# Mutating a nanobody against a phage gp6-like connector protein

The target was a phage gp6-like head-tail connector protein from Bacillota, possibly a single domain of it, and the binder was a nanobody (VHH).

Target sequence: MIVSLAEAKEWLTVDYDDKDNDIQLLCDSAEAYLFNATGITFDNTNPLAKLYCRVLITDWFDNNGLMTDKVSEKARFSLQSIMLQLQYSYTVDTTTTTGV

Starting nanobody: EVQLQASGGGLVQAGGSLRLSCAASGSDFSIFFMAWYRQSPGKERELVAKSNSRRSVYADSVKGRFTISNDAAKNTVDLQMNSLKPEDTAVYYCNAIASRTSVPYGPPRNVWGQGTQVTVSS

Predicted structure:
Amino acid sequence: MIVSLAEAKEWLTVDYDDKDNDIQLLCDSAEAYLFNATGITFDNTNPLAKLYCRVLITDWFDNNGLMTDKVSEKARFSLQSIMLQLQYSYTVDTTTTTGV
Amino acid sequence: EVQLQASGGGLVQAGGSLRLSCAASGSDFSIFFMAWYRQSPGKERELVAKSNSRRSVYADSVKGRFTISNDAAKNTVDLQMNSLKPEDTAVYYCNAIASRTSVPYGPPRNVWGQGTQVTVSS
Repeated sequence: MIVSLAEAKEWLTVDYDDKDNDIQLLCDSAEAYLFNATGITFDNTNPLAKLYCRVLITDWFDNNGLMTDKVSEKARFSLQSIMLQLQYSYTVDTTTTTGV
Repeated sequence: EVQLQASGGGLVQAGGSLRLSCAASGSDFSIFFMAWYRQSPGKERELVAKSNSRRSVYADSVKGRFTISNDAAKNTVDLQMNSLKPEDTAVYYCNAIASRTSVPYGPPRNVWGQGTQVTVSS
């Protein structure tokens, strides 16, 4: 688990429970994306993985399914930058473990 | 590139049922969640339901009447609509959040299908 429900609610400034299932779905989906993109299962101790999830979850939550792809494009640049940093951090820190 | 194809709309009497189906086609993509939205004349598009492989979320107005089913192996999402009311009349749109599998560094993005008309007569 990278992001808890409580953390996500704090990030989204949600202080009621009506959206808990929705927010949890977004948390699940962001973690699935990171695993598919990297092959790595991150946890709650990696601040770049958390930041990546925060950008995705916030974009998905705030857009409420608005009908423009361009809202997602604003987030895409930030996500690319964070992903590059994750890959550098992963390569330097885990080179011996990826050899298995 | 991924494209979404929605089907199953039509005309039905109040109290009736319809099943919408949405299939993702193309190559080189992964889907993280799918959703159904609807838009009535003069209103903004609203979420009806969304689902990944573990969770389903429904708008309050459809809870207990609609069921979303996500089949990740087939890249389909269906919406079973029971106890239909005239207020459910709308164009229904399928949505997915997806990325390309051959470009693992690309961020996920919204994909929208063409709408399918659902009309519920009283």

The site was largely helical. It combined nonpolar and aromatic target residues, including L25, L26, Y33, Y52, L56, W60 and L79, with the acidic D22, D28 and D59. Numbering is sequential along each chain and follows no antibody scheme.

Binding was never measured, and every structure and outcome here is a computed prediction. Each trial mutated the best design so far, called the parent sequence.

## Trial 1: P108G

P108G, in CDR3, was predicted to impair binding. The proline had rested against target Y33, L56 and W60, and the glycine variant could not be placed reliably. Glycine lacks a side chain and loosens the backbone, so it probably cost both contact and loop rigidity. The mutation was dropped.

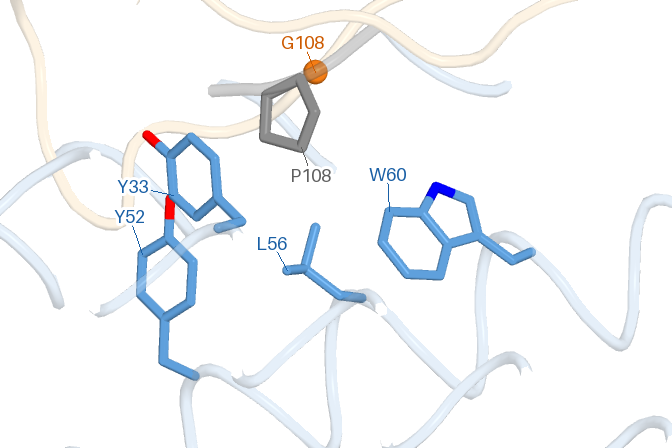
P108G is overlaid on the parent's pose, with the old side chain in gray, the new residue in orange and target Y33, Y52, L56 and W60 in blue. These views use one predicted model apiece and draw its polar contacts as dashes; the discussion ignores those that don't recur across predictions.

## Trial 2: I97F

With I97F in CDR3, predicted binding was essentially unchanged. Both side chains touched target W60. Binder N52 gained a hydrogen bond to target D28, while binder F33 lost contact with target S29 and W60, so gains and losses may have cancelled. The parent sequence stood.

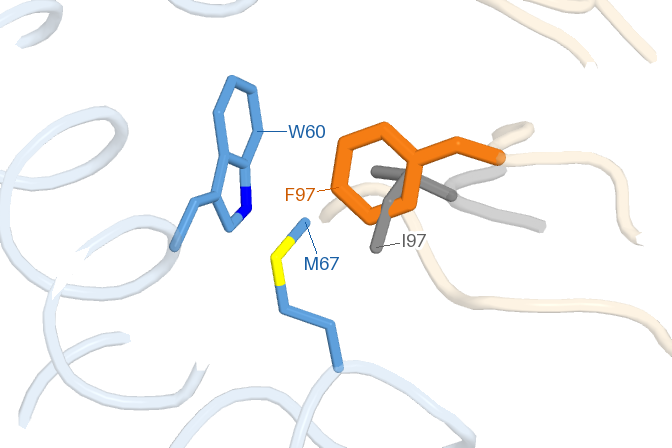
I97F is shown beside target W60 and M67.

## Trial 3: Y105L

The CDR3 mutation Y105L ranked about level with the parent sequence and was not kept. Leucine met target M83 and Q87 just as tyrosine had, suggesting that the ring and hydroxyl offered nothing special there.

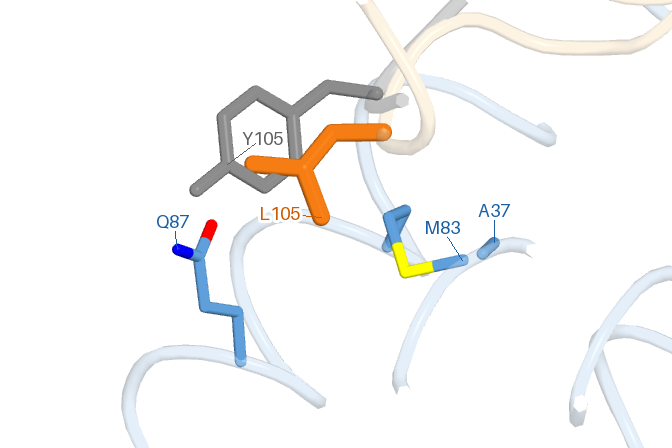
Y105L is shown with target A37, M83 and Q87.

## Trial 4: F32I and Y105G

The modelled interface improved with F32I in CDR1 and Y105G in CDR3. Binder F32 had lain against target A32, Y33 and N36, whereas the smaller isoleucine sat against S29 and Y33. Binder G105 exchanged the contacts with target M83 and Q87 for a hydrogen bond between its backbone and that of target A37.

New hydrogen bonds also joined binder Y37, N52 and S99 to the target's G65 backbone, S29 and N36, respectively. Less bulk may have let the loops settle closer, although neither mutation can be credited alone. Both entered the parent sequence.

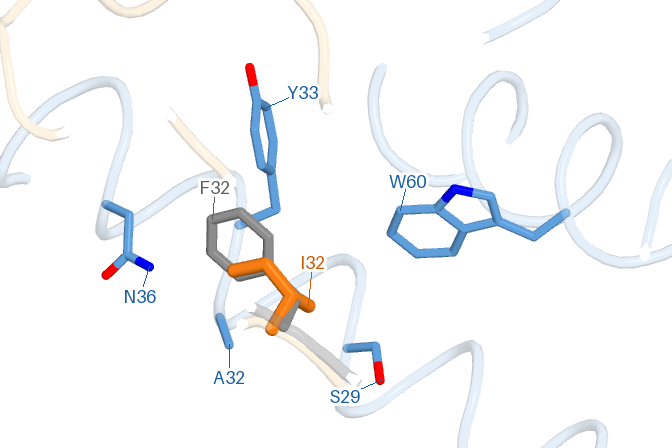
F32I is shown among target S29, A32, Y33, N36 and W60.

## Trial 5: F33K and G105R

Combining F33K in CDR1 with G105R in CDR3 greatly reduced predicted binding, and both were discarded. Binder F33 had occupied a mostly nonpolar patch of target L25, L26, S29 and W60, while G105 had bonded to the target backbone. No dependable pose emerged. Burying a charged lysine would plausibly be costly, but the arginine may also have contributed.

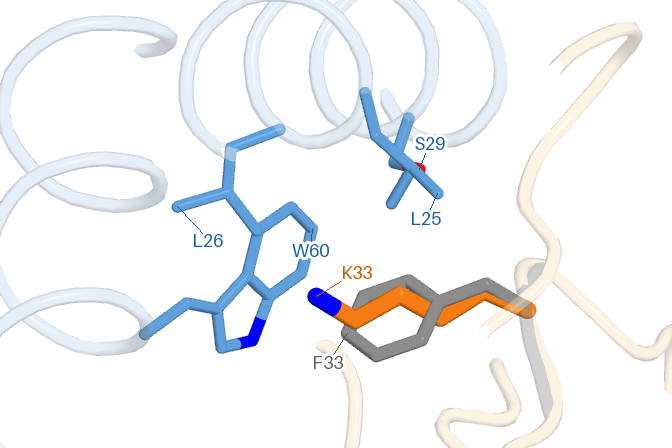
F33K is overlaid on the parent's pose, near target L25, L26, S29 and W60.

## Trial 6: R100L and P107W

Together, R100L and P107W in CDR3 were predicted to improve binding. Binder R100 had only grazed target N36, and leucine found no consistent partner. Binder P107 had touched target R76 and Q80, but tryptophan reached a pocket lined by Y52, V55, L56, D59, M67, T68 and L79.

A broad indole ring suits such a largely hydrophobic lining, making it the likelier contributor, though it was not tested alone. Both mutations were carried forward.

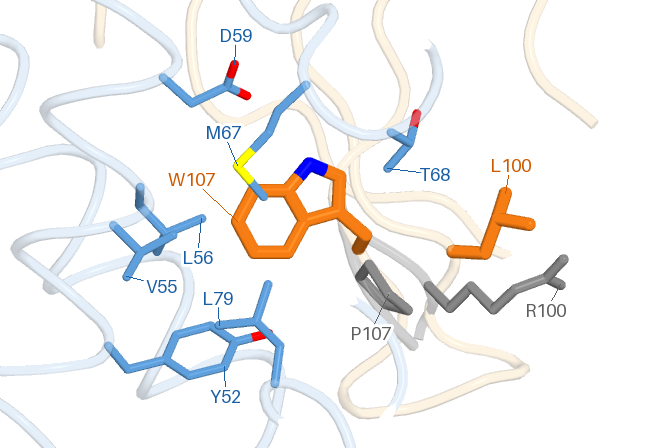
P107W and R100L are shown with target Y52, V55, L56, D59, M67, T68 and L79.

## Trial 7: F33W and N110T

The variant with F33W in CDR1 and N110T in CDR3 scored below the parent sequence and was set aside. Tryptophan kept phenylalanine's partners and added target G65. Threonine stayed against target L66, with its hydrogen bond going to the backbone of G65 instead of N64. Binder W107 lost target Y52, hinting at a disturbed fit, but the contacts do not clearly explain the decline.

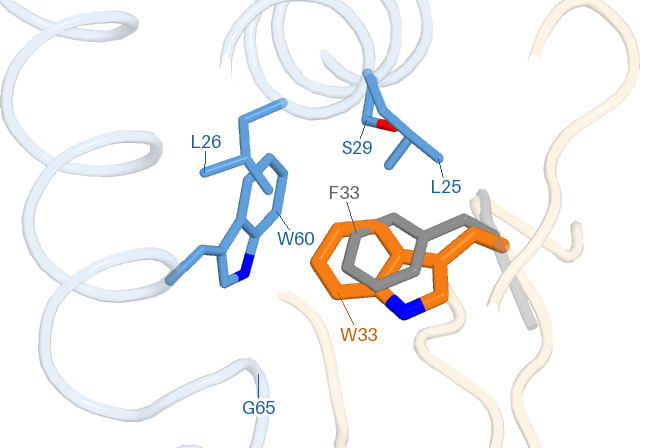
F33W is shown with target L25, L26, S29, W60 and G65.

## Trial 8: S30Q and I32N

The modelled interface deteriorated with S30Q and I32N in CDR1. Glutamine preserved serine's hydrogen bond to target N36. Binder I32 had leaned on target S29 and Y33, whereas asparagine touched W60 and bonded to S29 through its own backbone. Losing nonpolar cover on target Y33 may have outweighed any new hydrogen bonding, though the mutations were not separated. Neither was kept.

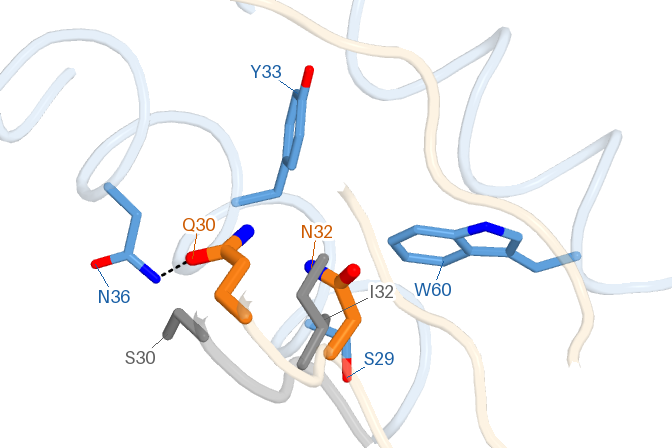
I32N and S30Q are shown with target S29, Y33, N36 and W60.

## Trial 9: P108G

P108G, now tried beside binder W107, ranked far lower than the parent sequence. Proline's contacts with target Y33, L56 and W60 gave way to a backbone hydrogen bond to Y33. Binder W107 lost target Y52 and picked up R76 and Q80. As in trial 1, this hydrophobic surface appeared to need a side chain, and glycine was rejected.

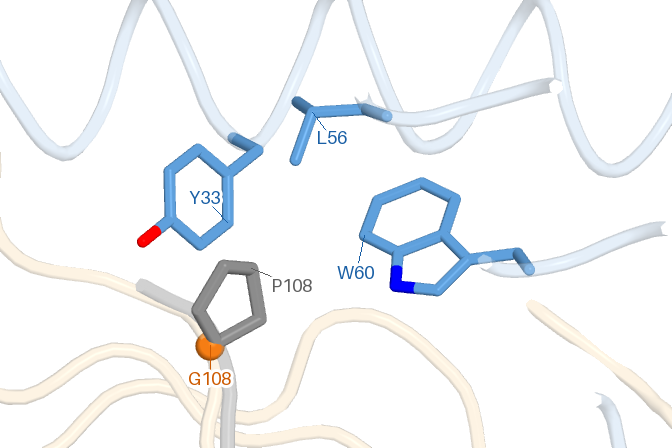
P108G is shown with target Y33, L56 and W60.

## Trial 10: S51P and P104Y

S51P in CDR2 and P104Y in CDR3 were predicted to impair binding severely, and were dropped. Binder S51 had merely brushed target L25, as P104 had target A37 and Q87, so lost contacts hardly explain why the variant had no reliable pose. Adding one proline and removing another may have altered the loops' shapes.

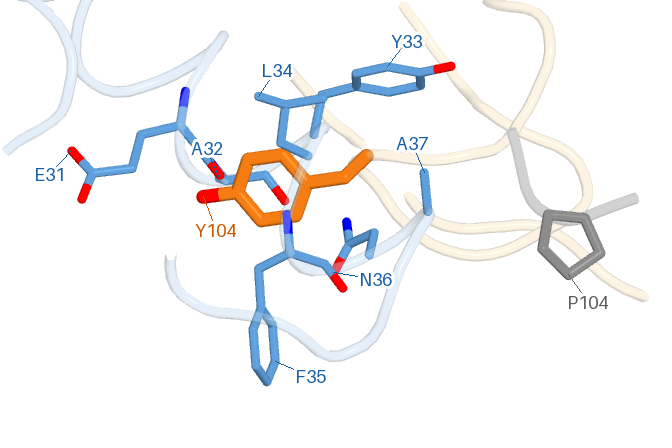
P104Y is overlaid on the parent's pose, beside target residues E31 through A37.

## Trial 11: K50H and W107M

Predicted binding fell sharply with K50H in CDR2 and W107M in CDR3. Binder K50 had formed a salt bridge with target D22 and touched L25, while W107 had filled the pocket. The variant's placement was uncertain. Histidine is shorter than lysine and mostly neutral, and methionine lacks a broad ring, so either could have been responsible. The parent sequence stood.

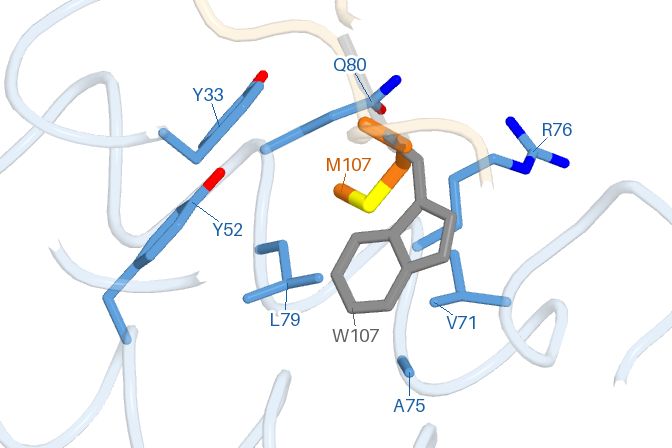
W107M is shown with target Y33, Y52, V71, A75, R76, L79 and Q80.

## Trial 12: R55L and W107M

Paired with R55L in CDR2, W107M again scored far below the parent sequence. Leucine retained arginine's contacts with target Q24 and L25 but lost the salt bridge to D28. Methionine reached only target R76 and L79, and binder N52 lost its hydrogen bonds to the target.

Both W107M variants also removed a salt-bridging residue, so methionine's own cost remained unknown. Neither mutation was retained.

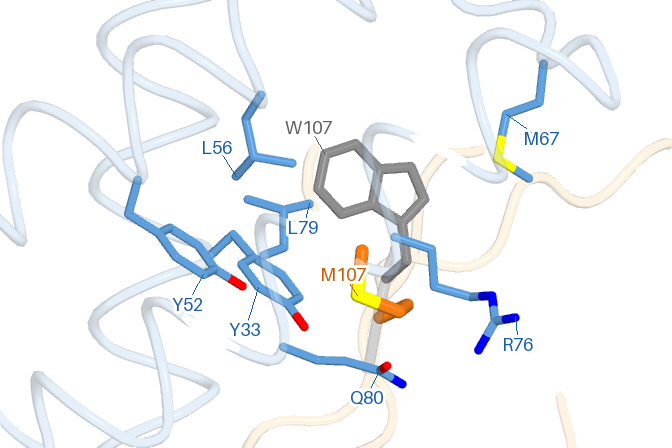
W107M is shown with target Y33, Y52, L56, M67, R76, L79 and Q80.

## Trial 13: P108W

P108W in CDR3 improved predicted binding. Tryptophan kept proline's contacts with target Y33, L56 and W60, extended to Y52, D59, M67, T68 and L79, and hydrogen-bonded to D59. It thus took over much of the pocket from binder W107, which now lay against target V71, R76, L79 and Q80.

Indole offers a large nonpolar face and an NH donor, a good match for a hydrophobic pocket containing an aspartate. Since glycine ranked below proline and tryptophan above it, filling space probably mattered more here than rigidity. P108W joined the parent sequence.

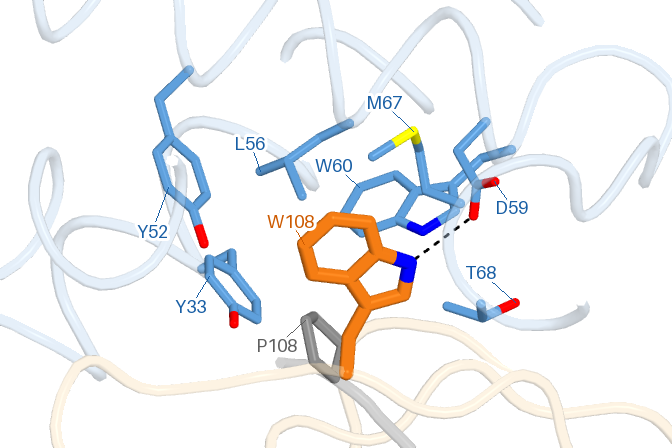
P108W is shown among target Y33, Y52, L56, D59, W60, M67 and T68.

## Trial 14: G105S

G105S in CDR3 ranked lower and was not adopted. Glycine had skimmed target Y52, Q80, M83 and L84, while serine made only faint contact with Q80. The backbone hydrogen bond from binder G106 switched from target Q80 to Y33. Glycine may have allowed a turn that suited this version of the loop.

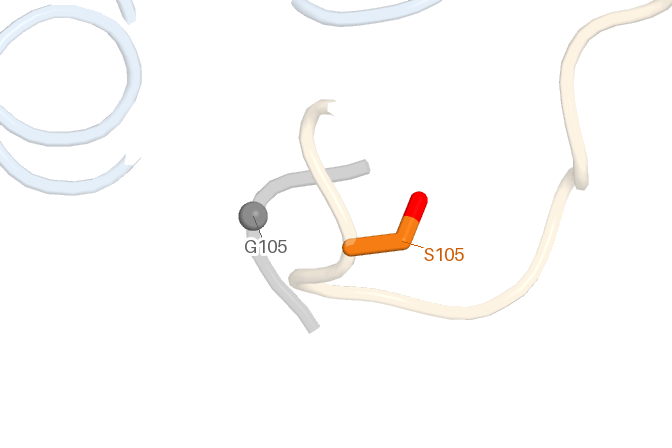
G105S is shown with the parent laid onto the new pose and no target residue near enough to draw.

## Trial 15: F33R

The modelled interface deteriorated badly with F33R in CDR1, which was discarded. Phenylalanine had covered target L25, L26, S29 and W60, and the arginine variant yielded no trustworthy pose. This single mutation supported the inference from trial 5 that the patch tolerates positive charge poorly.

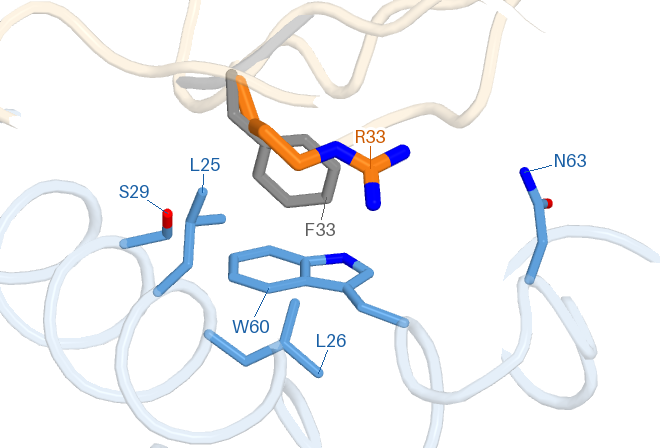
F33R is overlaid on the parent's pose, near target L25, L26, S29, W60 and N63.

## Trial 16: P104Q

P104Q in CDR3 left predicted binding about the same. Proline had lightly touched target Q80, whereas glutamine rested on L84, and binder Y37 gained a hydrogen bond to target N63. The added contacts brought no evident benefit, and the parent sequence was retained.

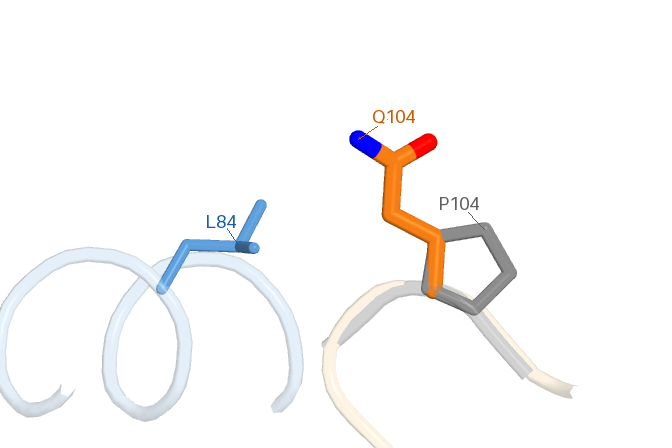
P104Q is shown beside target L84.

## What the target wants from a binder

The best design came from trial 13 and carried F32I, R100L, Y105G, P107W and P108W. It ranked far higher than the start, with moderate confidence in its predicted interface.

Final nanobody: EVQLQASGGGLVQAGGSLRLSCAASGSDFSIIFMAWYRQSPGKERELVAKSNSRRSVYADSVKGRFTISNDAAKNTVDLQMNSLKPEDTAVYYCNAIASLTSVPGGWWRNVWGQGTQVTVSS

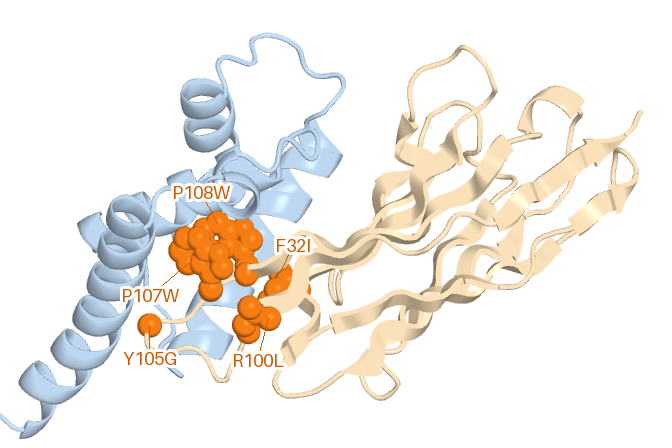
The final complex is shown with the target in pale blue, the binder in pale orange and the mutated side chains as orange spheres.

The predictions favored a hydrophobic core, with binder W108 in the pocket around target Y52, L56 and D59, and binder W107 alongside. In CDR1, they favored nonpolar I32 against target Y33, and F33 against target L25, L26 and W60. In CDR2, the preferred design paired basic K50 with target D22 and basic R54 and R55 with target D28, while N52 supplied hydrogen bonds. Glycine was preferred at binder position 105.

The predictions disfavored positive charge at binder position 33 and glycine at 108. Less certainly, because the mutations came in pairs, they also argued against a polar residue at 32, tryptophan at 33, proline at 51, methionine at 107 and loss of the CDR2 salt bridges.